User: The target is a nucleotidyltransferase domain-containing protein from a Deltaproteobacteria bacterium.

Target sequence: MIHPSVQNYLSKIKAVLQNNKVRKAYLFGSVCTENFTDKSDIDIIINFQEGLDPLTRGDLWWNVYFSLEYMLKHTIDVLTENSLDNPYLKKELERTMQEIL

Starting binder: SVTKTFRKLYERFGGNPDELAILVVAYFKVMKLLGLTDERFLNLVEEFFKDFPEQKEAVLKYYRLYKAQ

Predicted starting complex, target first:
Amino acid sequence: MIHPSVQNYLSKIKAVLQNNKVRKAYLFGSVCTENFTDKSDIDIIINFQEGLDPLTRGDLWWNVYFSLEYMLKHTIDVLTENSLDNPYLKKELERTMQEIL
Amino acid sequence: SVTKTFRKLYERFGGNPDELAILVVAYFKVMKLLGLTDERFLNLVEEFFKDFPEQKEAVLKYYRLYKAQ
């Protein structure tokens, strides 16, 4: 489940992600629980299309960050697949993760 | 502060070679717009990457490439 205050934006969130060459994305953490508040971060994992050079990925990453921050009015914690090497983060992700793209 | 912004991004992305470009783009999209000069940014790169010469060279390469476009 995704907290209703963010669920209402899912179509717009997906459009931002697709416009920035994201091929898969997941929400996780408090946004996927009843404990989500207006002070909570929104945790998202994104996977870009393959074959992008690093500067292009960097530009797209910042475009995603700013677009979502402006839309949702929360601090957005944008992670990539490389962030999944942390086993405690991986356990939290498996427990709460919701595929959105 | 802009220095705090640099420190947060360094802590998050500075140890991952695949993500160093995110720090460089942050300079051009955020820190420069907040008034950080090229000289001060490059001094921060020297300070934070002094013990990581390969990462420093990658950051400087991305900086030059981004600036040239």

Model: All structures and outcomes here are computed rather than measured, so real binding may differ.

User: Binder I22, in helix 2, packs against target W61 and W62, and its backbone hydrogen-bonds to W62. What happens to binding with I22Q?

Model: It is predicted to weaken. Q22 keeps the backbone bond and the W61 contact but stops packing on W62. Binder F13 also loses target W61, and binder E19 its hydrogen bond to target T80. A polar amide probably suits these tryptophans less than a hydrocarbon does.

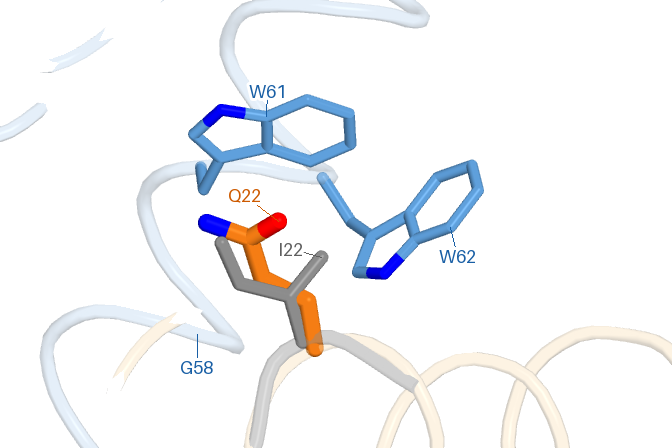
I22Q beside target G58, W61 and W62, with the old side chain gray, the new one orange and target residues blue. Here and below, any dashes link polar atoms that lie close in one sampled model; only those that persist from model to model count as bonds in the text.

User: Binder L65, in helix 4, rests against target L55. How well does the L65F mutant bind?

Model: Far less well than the baseline, as modelled. F65 makes no steady target contact, and binder Y66 loses its hydrogen bond to target D59, though binder F13 gains target S83. The ring may be too bulky here.

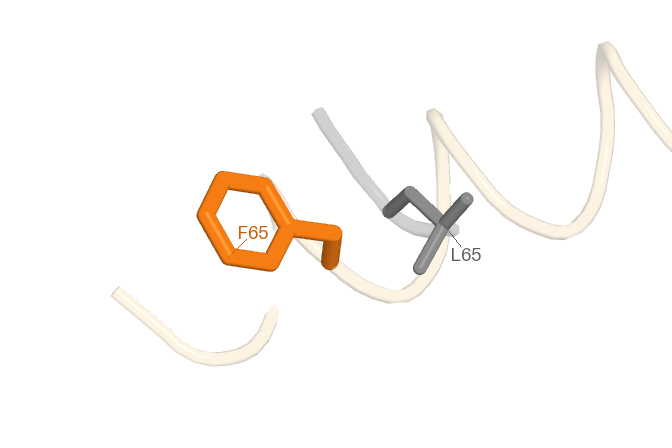
L65F, with the old binder laid onto the new pose and no target residue near enough to draw.

User: Does L65E, replacing that same leucine against target L55, leave binding better or worse?

Model: Better, in the prediction, and this mutant becomes the baseline. E65 only grazes L55, while binder E19 gains packing on target T80. The leucine contact seems dispensable, and a flexible, charged side chain may suit an edge position.

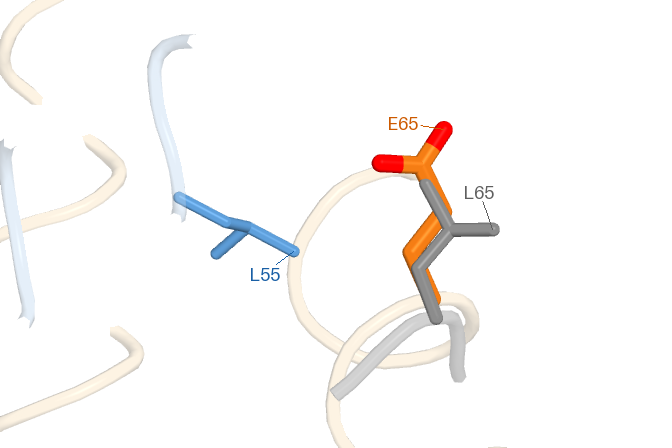
L65E beside target L55.

User: Binder Y27, in helix 2, has no steady target contact. What does Y27G do?

Model: Predicted binding gets weaker. G27 makes no contact either, but binder I22 and V25 stop packing on target W62, and I22 loses its backbone bond to it. Swapping a large ring for glycine may destabilize the helix that presents them.

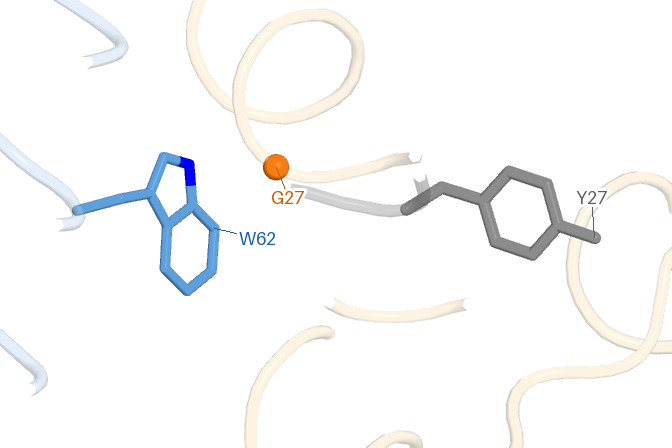
Y27G with target W62, the old binder laid onto the new pose.

User: Binder F48, in helix 3, also lacks a steady target contact. How does F48L fare?

Model: It is predicted to bind less well. L48 stays off the target too, and the contacts don't explain the drop. Leucine may fill the binder's interior less completely.

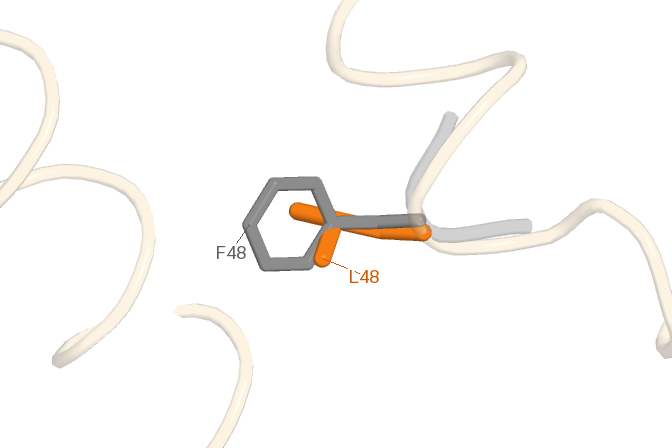
L48 and the old side chain in the F48L mutant, with no target residue near enough to draw.

User: Is L33M better or worse? Binder L33 is in helix 2, without steady target contact.

Model: Neither; predicted binding looks about equal, and the baseline stays. M33 also stays clear of the target, and one hydrophobic side chain plausibly stands in for another.

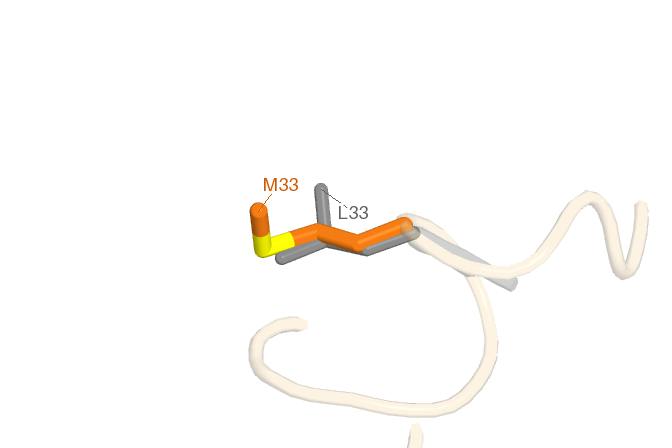
L33M, with no target residue close enough to show.

User: What happens with L44K? Binder L44, in helix 3, doesn't steadily touch the target.

Model: Predicted binding falls sharply. K44 doesn't touch it either, yet packing is lost between binder E19 and target T80, binder V30 and target W62, and binder Y66 and target D59. Such scattered losses suggest that the charge disturbs the binder's core.

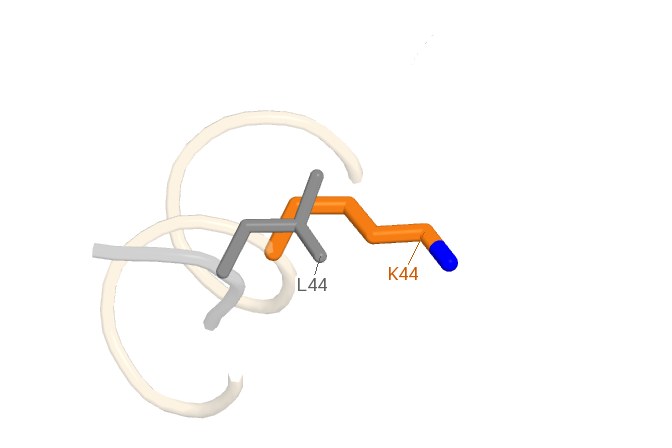
L44K, with no target residue within drawing range.

User: Binder E65 just brushes target L55. After E65Y, how well does the design bind?

Model: It is expected to bind much less well. The mutant has no reliably predicted placement on the target, so its contacts can't be read. Together with L65F, this suggests that aromatic rings fit poorly here.

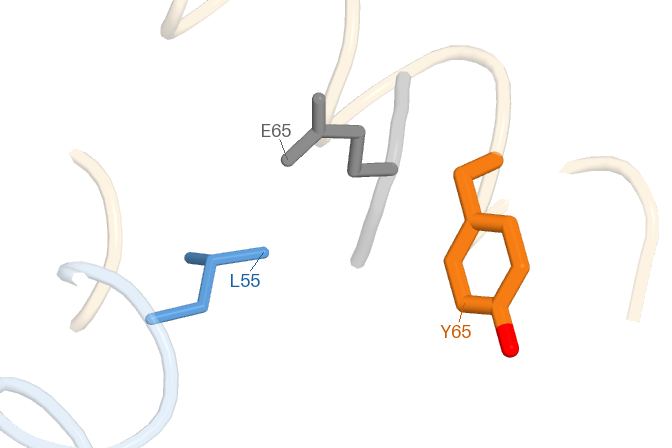
E65Y with target L55, the mutant laid onto the earlier design's pose.

User: Binder F13, in helix 1, packs against target W61. Is F13V better or worse?

Model: Worse, as modelled. V13 has no steady target contact. Binder E19 stops packing on target T80 and N82, and binder K29 loses a salt bridge to target D59, although binder D18 picks up target R57. Valine is probably too short to reach the tryptophan.

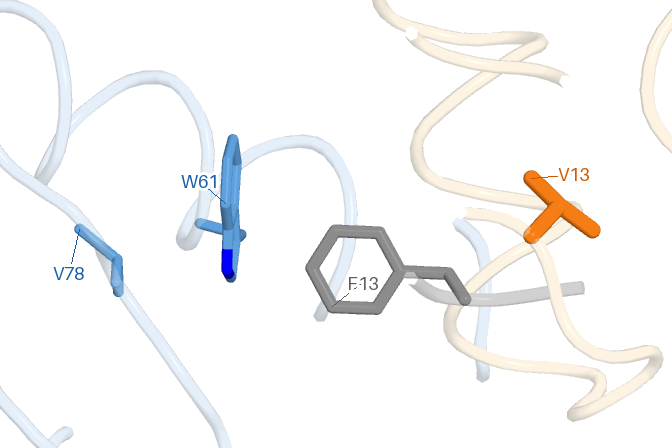
F13V beside target W61 and V78.

User: Binder Y66, in helix 4, packs on target L55 and D59 and hydrogen-bonds to D59. What does Y66V do?

Model: Binding is expected to weaken greatly, and no dependable bound arrangement emerges. Valine has neither tyrosine's broad ring nor its hydroxyl, so it probably can't serve both the leucine and the aspartate.

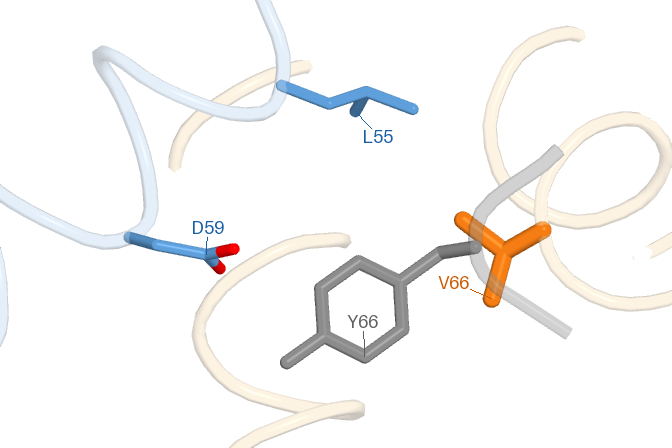
Y66V beside target L55 and D59.

User: Binder L36 lies in a loop, with no steady target contact. How well does L36G bind?

Model: It is predicted to bind about as well as the baseline, which is kept. G36 makes no contact either, and this loop side chain seems to contribute little.

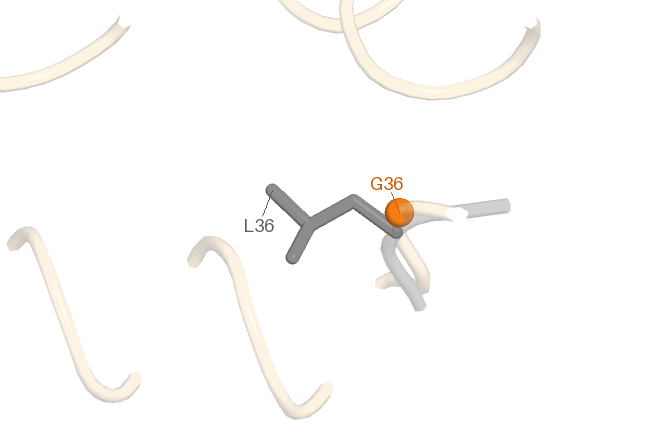
L36G, with no target residue near enough to draw.

User: Binder A21, in helix 2, packs against target P54 and L55. Does A21G leave binding better or worse?

Model: Better, by prediction, so it joins L65E in the baseline. G21 only skims target P54, L55 and G58. However, binder V24 now packs on L55, binder N16 packs on target N82, and binder D18 gains a backbone hydrogen bond to target R57. Removing the methyl may let the helix settle closer, outweighing glycine's usual cost to helix stability.

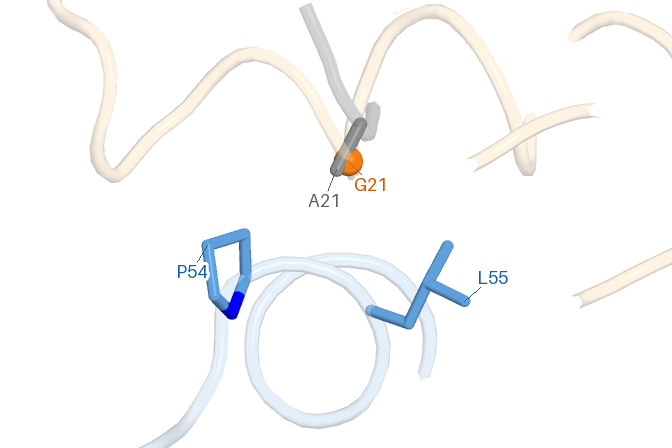
A21G beside target P54 and L55.

User: Binder P17, in a loop, lightly touches target P54. What happens with P17L?

Model: Nothing really; predicted binding is roughly unchanged, and the baseline stays. L17 touches P54 just as lightly, so proline's rigidity seems unnecessary.

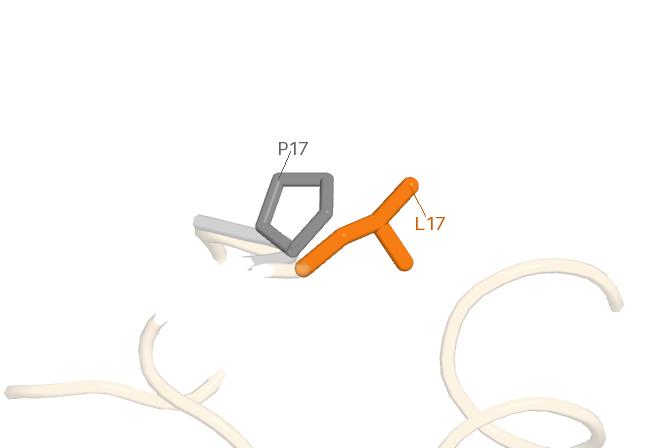
P17L, with no target residue close enough to show.

User: Back at binder F13, which lies against target W61, how does F13I fare?

Model: It is expected to bind less well than the baseline. Like valine, I13 makes no steady target contact. Being hydrophobic appears insufficient without the ring's reach or flat face.

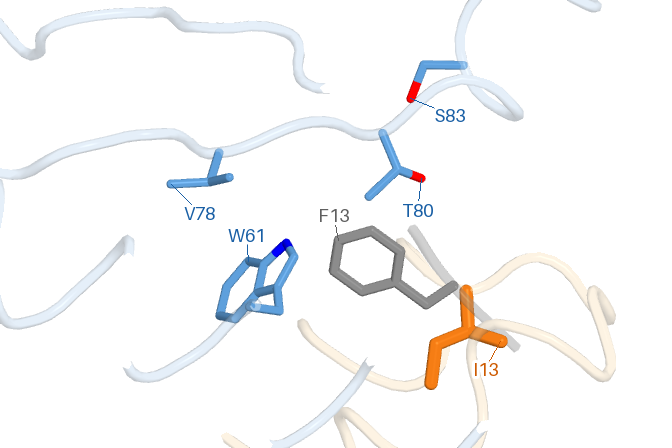
F13I among target W61, V78, T80 and S83.

User: Binder Y62, in helix 4, packs on target P54 and L55. Is Y62K better or worse?

Model: Far worse in the prediction, which cannot place the mutant on the target with confidence. Proline and leucine form a nonpolar patch that a ring probably covers much better than a slender, charged lysine.

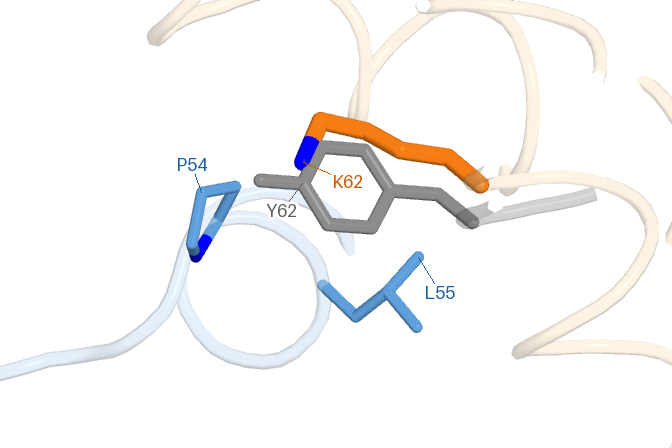
Y62K beside target P54 and L55.

User: Binder D18, in a loop, has a backbone hydrogen bond to target R57. What does D18Q do?

Model: Predicted binding stays about level, and the baseline stands. Q18 keeps that bond, though binder E19 loses its hydrogen bond to target N82. The charge at 18 probably matters little because the contact uses the backbone.

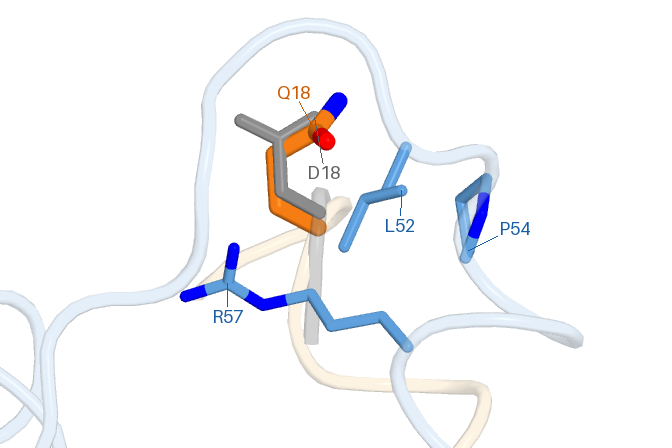
D18Q beside target L52, P54 and R57.

User: In the same loop, binder E19 packs on and hydrogen-bonds to target T80 and N82. How well does E19F bind?

Model: Far less well, according to the prediction. F19 has no steady target contact. Binder D18 trades its backbone bond to target R57 for a salt bridge, and packs on and hydrogen-bonds to T80, apparently without compensating. A phenyl ring cannot replace glutamate's hydrogen bonds, which likely explains the loss.

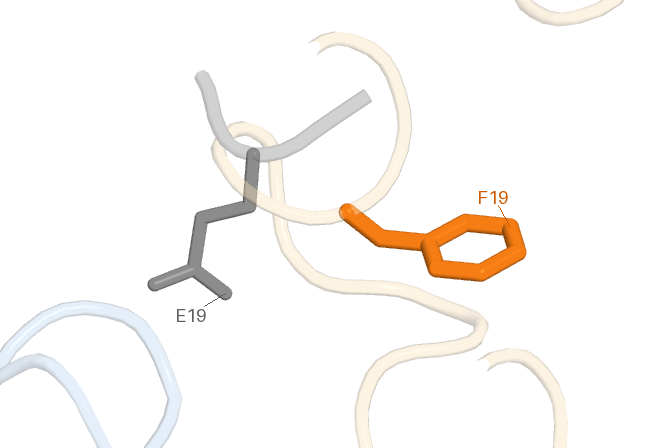
E19F, with the old binder laid onto the new pose and no target residue near enough to draw.

User: Is F13S better or worse than keeping the binder's phenylalanine against target W61?

Model: It is predicted to be much worse. S13 makes no steady contact, and the binder shifts. Its T5, L9 and I22 gain packing on target W62, W61 and P54, respectively. Meanwhile, binder N16 and E19 stop packing on target N82 and T80, and binder D18 loses its backbone bond to target R57. Small, polar serine probably leaves an even larger gap than valine or isoleucine.

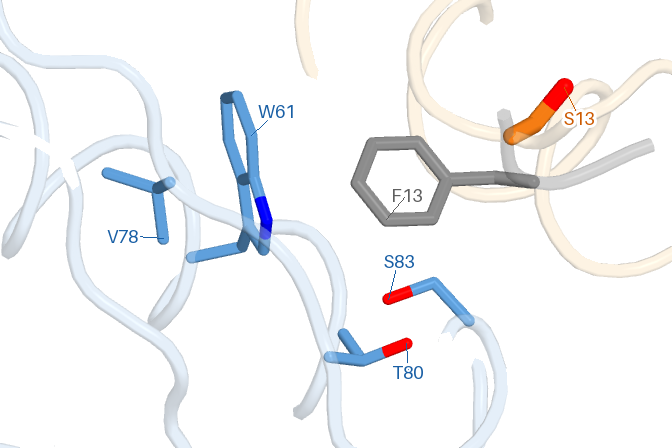
F13S among target W61, V78, T80 and S83.

User: Which design is best overall?

Model: The one carrying L65E and A21G. It is predicted to bind far better than the starting design, with a confidently modelled interface.

Final binder: SVTKTFRKLYERFGGNPDELGILVVAYFKVMKLLGLTDERFLNLVEEFFKDFPEQKEAVLKYYREYKAQ

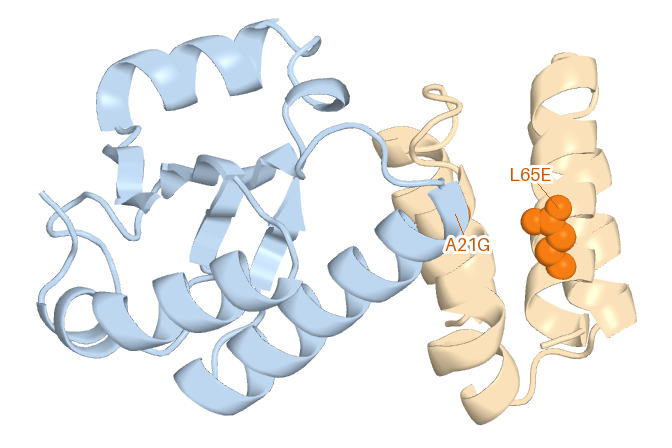
The final complex, with the target pale blue, the binder pale orange and side chains that differ from the start as orange spheres.

User: What does this target want from a binder?

Model: The predictions favor nonpolar cover for target W61 and W62, with an aromatic ring at binder 13 and a hydrophobic side chain such as isoleucine at 22. Binder L9, V25, A26 and V30 also pack on W62, though they are untested. Around target P54, L55 and D59, the predictions favor tyrosines at binder 62 and 66, glycine over alanine at 21, and glutamate over leucine at 65.

Polar partners complete the modelled interface. Binder E19 hydrogen-bonds to target T80 and N82, and fares far better than phenylalanine. Binder R12 and K29, also untested, form salt bridges with target D77 and D59.

The predictions argue against smaller side chains at binder 13 or 66, glutamine at 22, lysine at 62 and aromatics at 65. They also favor keeping binder Y27, L44 and F48, which probably support the fold, while binder 17, 18, 33 and 36 tolerate the substitutions tried.